User: The target is a cation transporter from Streptomyces, possibly just one domain of it.

Target sequence: MALFRRKQETETGPAVVLTVEGMHCSSCGLLIDDELEEVPGVRSARTDVRSRRSTIRLEEGATVDTDALVAAVQRAGDYKARPAD

Starting nanobody, numbered sequentially: EVQLQASGGGFVQPGGSLRLSCAASGYNFSLYRMGWFRQAPGKEREFVSAIGSIRRGTTYYADSVKGRFTISRDNSKNTVYLQMNSLRAEDTATYYCAPYPSGRYYRDEEAYDYWGQGTQVTVSS

Predicted complex (target, then binder):
């Protein structure tokens, strides 16, 4: 069985993208995703270590302060985050 | 192969309690989050509860079960639990557990690719 065989519709809708620095391990993205998903209004988060990007999908109608998302990344470890250009 | 063995279901009177277990094998349990869904005859499968995977284990609940159900997880046993208290007739259903990865939304049935057979809960006087 492929555990996750199709793209999920939950990966659509409004998104915030952060550039993340300091990721040097395969598990870094999972920890960052856990912290980002703790922020109220975040629907889901996916961090790609290779591209150095976190894509944060928001709940419909939610307002989420970008500073709160940056803080969440920093709670996961010694990382720095900023909005992607 | 991935196996999800849900157990602990049964017959119970309204107001009673049951504890469901979901033993998982065939994949790296600690890398995936877990959800419980339920399906009554003639109805679509609906979200019940979910728990996160890595460090925090944050819990989520459908409004209809908040305050009555508690999800928990024991990584050393590759098992997720659902404690169901104050059961009502409307809780009668087959209960399924399933893993989902980060980046997918726990309330969406489509976030989950593998379900197992489930366990039957019947609440009747």
């Amino acid at each position: 069985m492929a555990l996750f065989r199709r793209k999920q519709e939950t990966e659509t809708g409004p998104a915030v993208v952060l550039t993340v620095e300091g990721m040097h391990c395969s598990s870094c993205g999972l920890l960052i995703d856990d912290e980002l998903e703790e922020v109220p209004g975040v629907r889901s988060a996916r961090t790609d270590v290779r591209s150095r990007r976190s894509t944060i999908r928001l709940e419909e109608g939610a307002t989420v302060d970008t500073d709160a998302l940056v803080a969440a990344v920093q709670r996961a470890g010694d990382y720095k985050a900023r909005p992607a250009d | 192969e991935v196996q999800l063995q849900a157990s602990g279901g049964g017959f119970v009177q309204p107001g009673g309690s049951l504890r469901l277990s979901c033993a998982a094998s065939g994949y790296n349990f600690s890398l995936y989050r877990m959800g419980w869904f339920r399906q009554a005859p003639g109805k679509e499968r609906e979200f019940v509860s979910a728990i996160g995977s890595i460090r925090r284990g944050t819990t989520y609940y459908a409004d209809s079960v908040k305050g009555r159900f508690t999800i928990s997880r024991d990584n050393s046993k590759n098992t997720v639990y659902l404690q169901m208290n104050s059961l009502r007739a409307e809780d009668t259903a087959t209960y399924y557990c399933a893993p989902y990865p980060s980046g997918r939304y726990y309330r969406d049935e489509e976030a989950y690719d593998y379900w197992g057979q489930g366990t039957q809960v019947t609440v009747s006087s």

Model: All structures and effects here are computed predictions, and none has been confirmed by experiment.

User: What does I54A do? The binder's Ile54, in CDR2, rests against target Leu30 and Asp34, and its backbone hydrogen-bonds to Asp34.

Model: The design ranks worse and cannot be placed reliably on the target. Alanine probably offers too little nonpolar surface to cover that leucine.

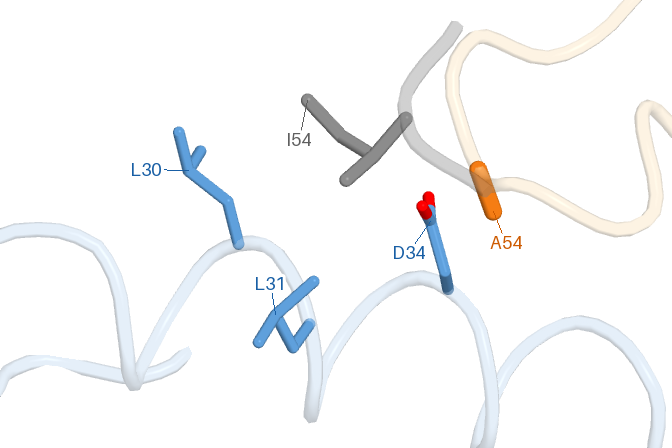
I54A overlaid on the earlier pose near Leu30, Leu31 and Asp34, with the old side chain gray, the new one orange and target residues blue. Each close-up shows one of several predicted models, with close polar atoms joined by dashes; the text follows the consensus of the predictions, so the two can differ.

User: And G103L? Gly103, in CDR3, makes a backbone-to-backbone hydrogen bond with Ala45 on a target strand.

Model: It is predicted to diminish binding, and no dependable pose emerges. Backbones this close may leave no room for a side chain.

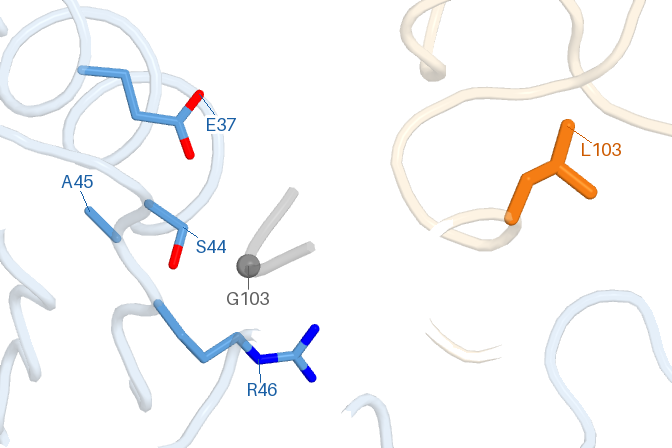
G103L overlaid on the earlier pose, beside target Ser44, Ala45 and Arg46.

User: In CDR3, Asp113 lies against target Phe4. What about D113L?

Model: This ranks worse, with the binding position left uncertain. Leucine would seem a natural partner for phenylalanine, so the contacts don't explain it.

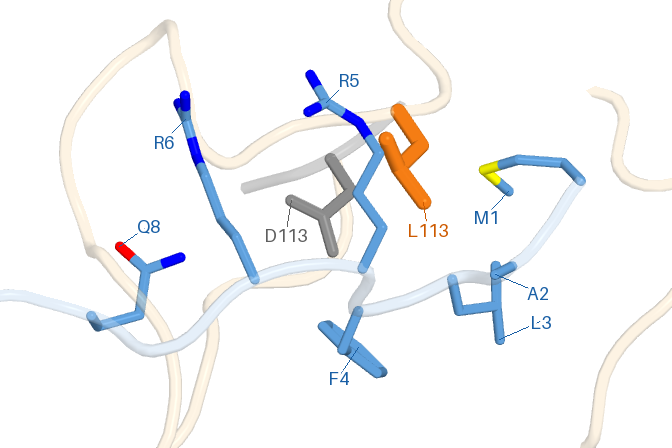
D113L overlaid on the earlier pose, near target Leu3, Phe4 and Arg5.

User: P101S/G103R changes the CDR3 proline touching target Phe4 and the glycine bonded to target Ala45. How does it fare?

Model: Worse than the start, again without a trustworthy pose. Arginine could crowd the strand and serine could loosen the loop, but their effects can't be separated.

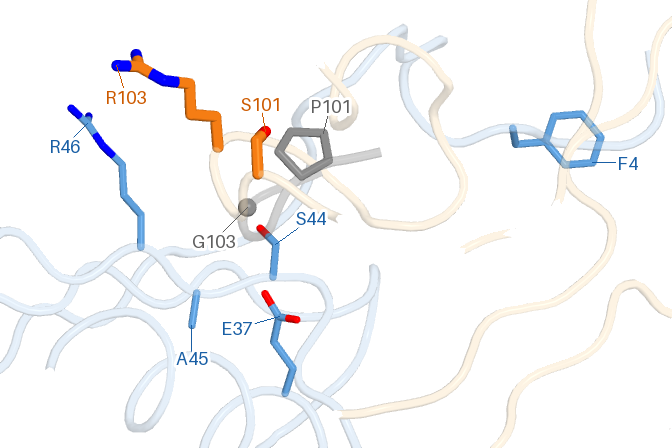
P101S/G103R with target Phe4, Glu37 and Ala45.

User: Take G52K/A111S. Neither Gly52 in CDR2 nor Ala111 in CDR3 has a steady target contact.

Model: The design ranks far better and becomes the running best, so both swaps carry forward. Lys52 forms salt bridges with Glu37 and Glu38 on the target's acidic helix, while Ile54 gives up its contacts with target Asp34. Ser111 makes no lasting contact. Charge pairing is the likely explanation, though neither swap is tested alone.

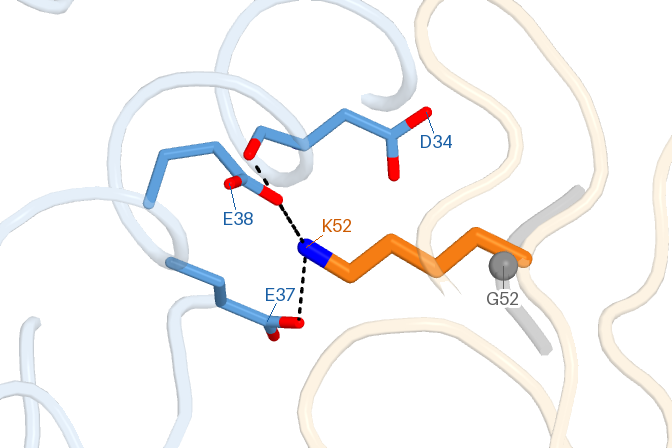
G52K with target Asp34, Glu37 and Glu38.

User: What of Y32W/E110Y? Tyr32 in CDR1 touches target Leu3 and Phe4, and the backbone of Glu110 in CDR3 hydrogen-bonds to target Lys7.

Model: The pair ranks worse than the running best. The pose shifts, and Tyr110 reaches target Leu3, Arg6 and Lys7, but Trp32 has no steady partner. The binder's Val2 and Tyr27 lose target Leu3, and Ile54 loses target Leu30. The new contacts apparently don't repay that lost nonpolar packing.

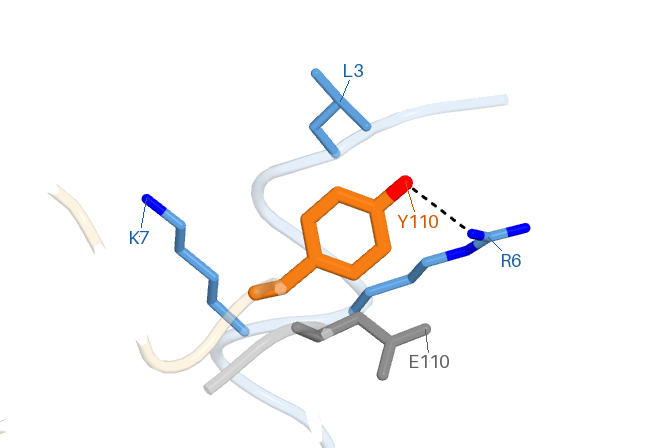
E110Y with target Leu3, Arg6 and Lys7.

User: Y32T/Y105H alters that same CDR1 tyrosine, plus Tyr105 in CDR3, which leans on target Arg43. What follows?

Model: Predicted binding diminishes. His105 keeps the Arg43 contact, but Thr32 loses its partners, and the same neighbors let go of target Leu3 and Leu30. Tyrosine may fit position 32 better than larger or smaller residues, although both replacements come with a second swap.

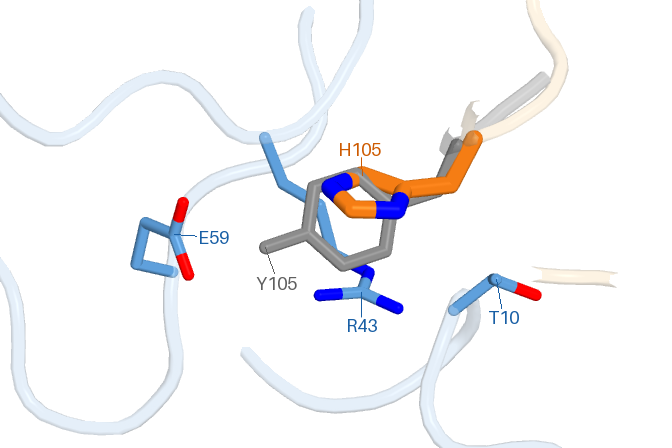
Y105H with target Thr10, Arg43 and Glu59.

User: How about P99L/G103S? In the running best, Pro99 of CDR3 touches target Phe4, and Gly103 still pairs with target Ala45.

Model: That ranks far worse and yields no credible pose. Even serine may be too much at 103, but losing the rigid proline could also reshape the loop.

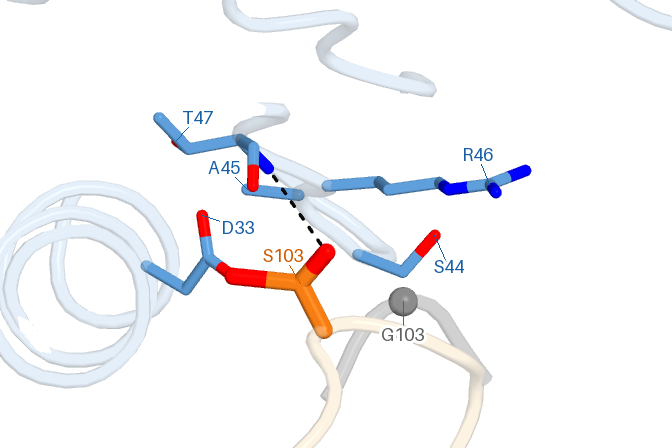
G103S with target Asp33, Ser44, Ala45 and Arg46.

User: Tyr27 in CDR1 meets target Leu3, and Tyr114 in CDR3 meets target Phe4. What does Y27D/Y114F give?

Model: A design that ranks worse. Neither new residue holds a contact, and the binder's Val2 and Tyr32 also release this end of the target. These residues seem to work as a cluster, which an added charge or a missing hydroxyl could disturb.

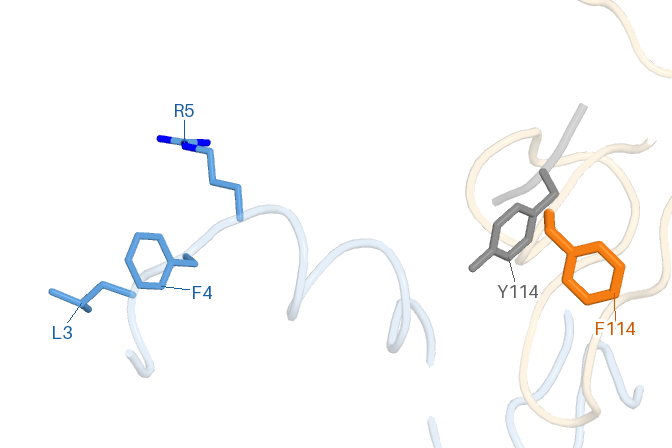
Y114F with target Leu3, Phe4 and Arg5.

User: And K52R/S102T? Lys52 pairs with target Glu37 and Glu38, while Ser102 in CDR3 hydrogen-bonds to target Asp33.

Model: It is predicted to diminish binding. Arg52 keeps the salt bridges and bonds to the target's backbone at Asp34 and Glu37. Thr102 keeps its hydrogen bond and also touches target Asp34. Nothing in these contacts accounts for the drop.

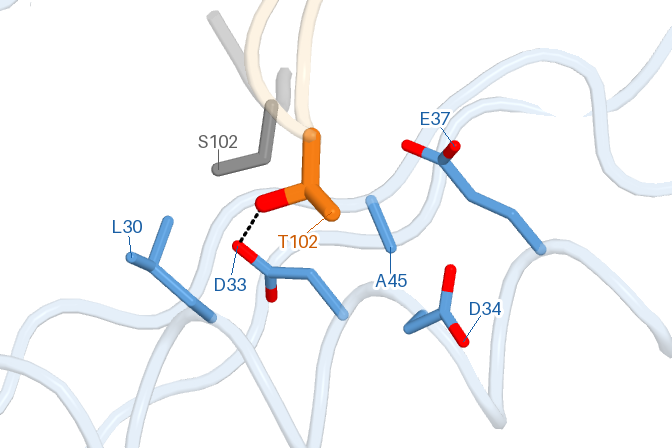
S102T with target Leu30, Asp33, Asp34 and Glu37.

User: Gly26 in CDR1 has no regular partner on the target. What happens with G26R?

Model: The design ranks worse. Arg26 finds no partner either, the pose moves, and the binder's Val2, Tyr27 and Tyr32 all lose target Leu3. Glycine may permit a loop shape that positions those residues.

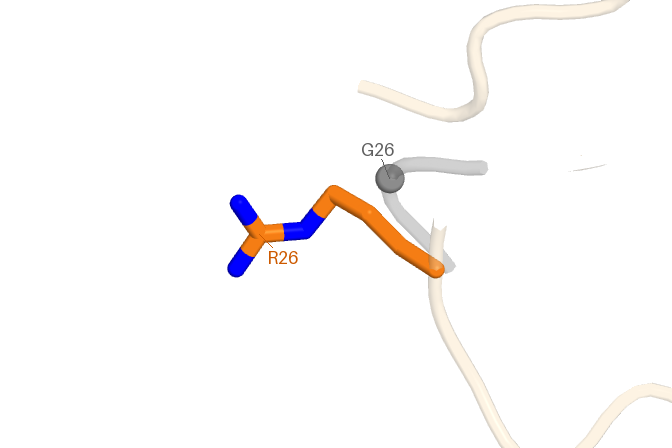
G26R with the old binder overlaid on the new pose, and no target residue near enough to draw.

User: What about T58Y? Thr58 in CDR2 hydrogen-bonds to target Glu38.

Model: This swap is predicted to boost binding and joins the running best. Tyr58 lies across target Asp34, Glu35 and Glu38 and hydrogen-bonds to Glu35. The binder's Tyr60 now bonds to Glu38, though Arg56 stops touching it, and Lys52 settles against Asp34. The ring probably covers more of the helix while its hydroxyl reaches an acidic partner.

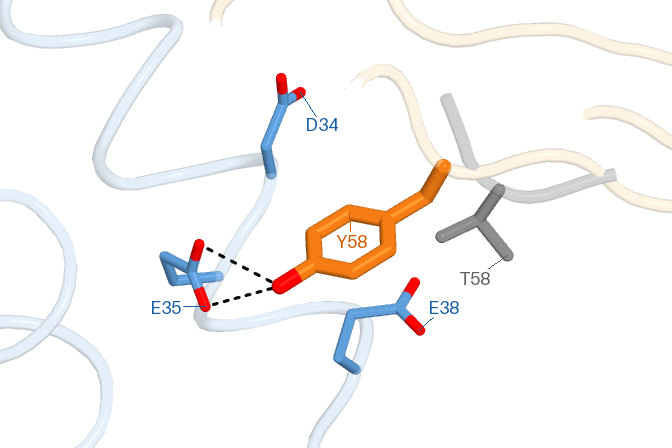
T58Y with target Asp34, Glu35 and Glu38.

User: Y58I/Y105H replaces that tyrosine on the helix and the one against target Arg43. Where does it land?

Model: It ranks worse than the running best. Ile58 touches only target Glu38, and Lys52 loses some of its hold on the helix. His105 keeps target Arg43 and adds a backbone bond to target Glu11. Isoleucine's shorter reach and lack of a hydroxyl may matter, but Y105H could contribute too.

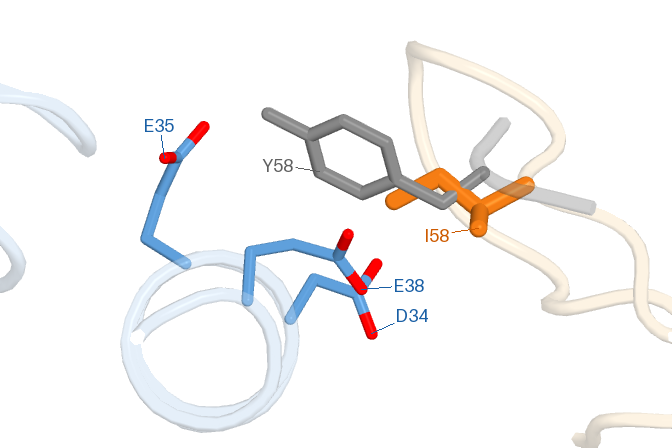
Y58I with target Asp34, Glu35 and Glu38.

User: Consider K52N/Y105T. Lys52 contacts target Asp34, Glu37 and Glu38, and Tyr105 contacts target Arg43.

Model: Predicted binding falls sharply. Asn52 hydrogen-bonds to target Asp34 but makes no salt bridges, and the binder's Arg55 loses a bond to the backbone of target Arg75. Thr105 touches target Glu11 and Arg43. The result fits a need for positive charge at 52, without isolating it.

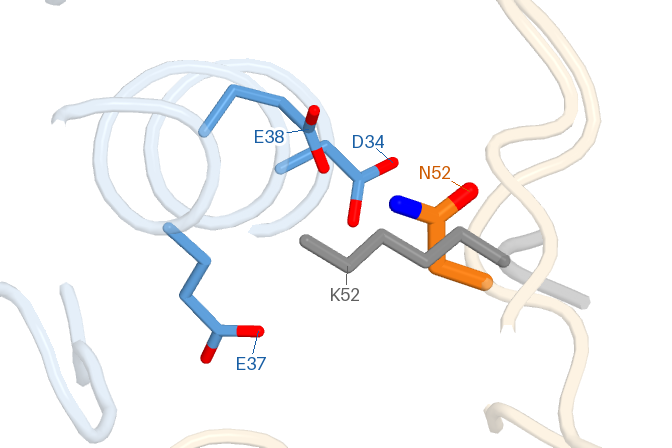
K52N with target Asp34, Glu37 and Glu38.

User: What does G103I do, at the glycine paired with target Ala45?

Model: It ranks far worse, and the binder finds no convincing placement. Every replacement tried here loses the pose, which suggests that the strand pairing needs glycine's small size or backbone freedom.

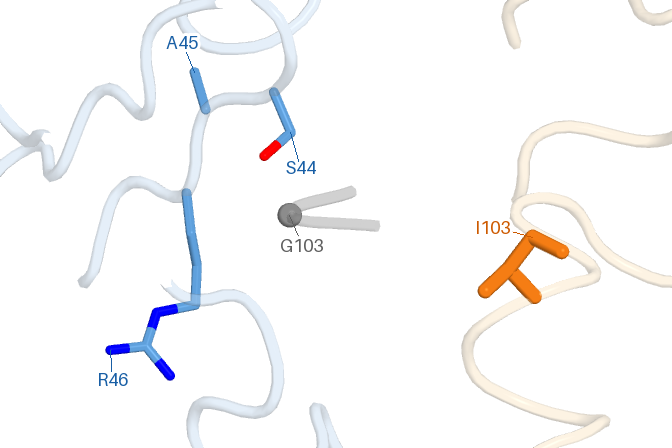
G103I overlaid on the earlier pose, beside target Ser44, Ala45 and Arg46.

User: And R55Q/Y58R? Arg55 in CDR2 now touches target Leu31 and Ala76 and bonds to the backbone of target Arg75 and Ala76. Tyr58 covers the acidic helix.

Model: The pair ranks far worse, with no reliable pose to inspect. Glutamine may be too short to replace Arg55, and a positive charge at 58 may not substitute for the ring. Either swap could be responsible.

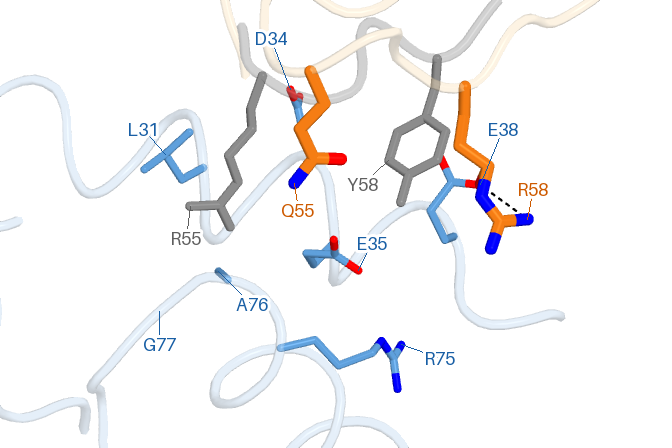
R55Q/Y58R with target Leu31, Glu35, Glu38, Arg75 and Ala76.

User: The binder's Leu31 in CDR1 only grazes target Leu30, and Gly57 in CDR2 has no stable contact. What about L31F/G57R?

Model: It ranks better, and both swaps enter the running best. Phe31 sits against target Leu30, plausibly burying more nonpolar surface. Arg57 has no steady partner, though its charge could suit the acidic surface, so the credit can't be assigned.

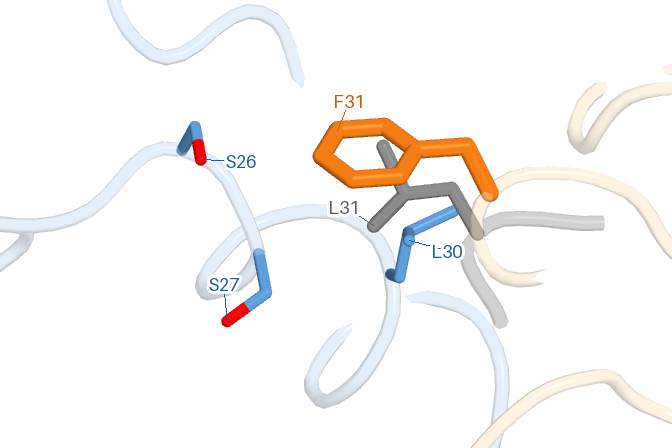
L31F with target Ser26, Ser27 and Leu30.

User: How does S53I/R56N do? In CDR2, Ser53 just brushes target Leu30, and Arg56 forms a salt bridge with target Glu35.

Model: This design ranks worse. Ile53 contacts target Leu30 and Asp34, but Asn56 loses the salt bridge. Although Ile54 regains target Asp34, it leaves Leu30, and Arg55 leaves target Leu31. The lost charge pair or the rearranged loop probably outweighs the added packing.

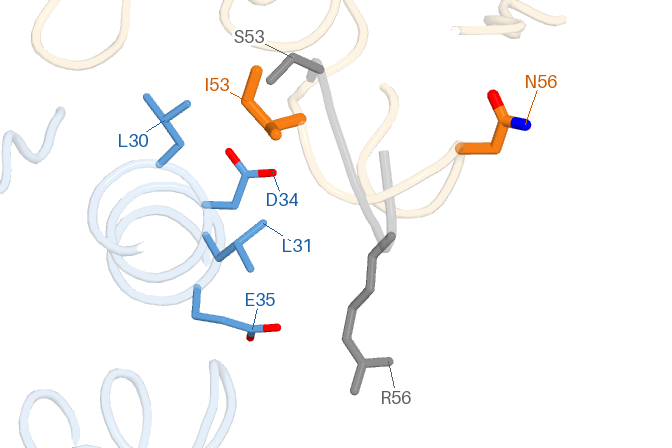
S53I/R56N with target Leu30, Leu31, Asp34 and Glu35.

User: Which design is best overall?

Model: The one carrying L31F/G52K/G57R/T58Y/A111S. It ranks far better than the start, and its predicted interface is moderately confident.

Final sequence: EVQLQASGGGFVQPGGSLRLSCAASGYNFSFYRMGWFRQAPGKEREFVSAIKSIRRRYTYYADSVKGRFTISRDNSKNTVYLQMNSLRAEDTATYYCAPYPSGRYYRDEESYDYWGQGTQVTVSS

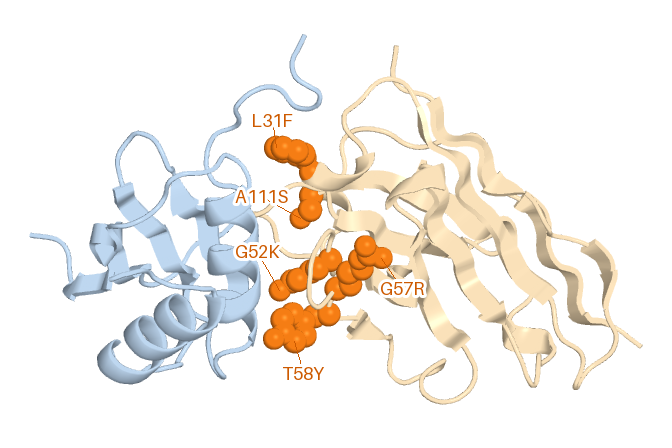
The final complex, with the target pale blue, the binder pale orange and the side chains changed from the start as orange spheres.

User: So what does this target want from a binder?

Model: The predictions favor positive and hydrogen-bonding side chains along the target's acidic helix, from Asp33 to Glu38. The binder supplies Arg33, Lys52 and Arg56 for salt bridges, and Tyr58, Tyr60 and Ser102 for hydrogen bonds. Beside these, the target's Leu30 and Leu31 suit sizeable nonpolar residues such as the binder's Phe31 and Ile54, while the long Arg55 reaches the target's backbone at Arg75 and Ala76.

At the target's strand, the predictions favor Gly103 against Ala45, with the binder's Tyr105 and Asp108 meeting Arg43. The target's Leu3 and Phe4 are best served by the binder's cluster of Val2, Tyr27, Tyr32, Pro101, Asp113 and Tyr114.

They disfavor any replacement tried for Gly103, shrinking Ile54, and swaps that disturb that cluster, even indirectly as at Gly26. Designs that remove the positive charge at binder position 52, 55 or 56 also rank worse, though each carries a second swap.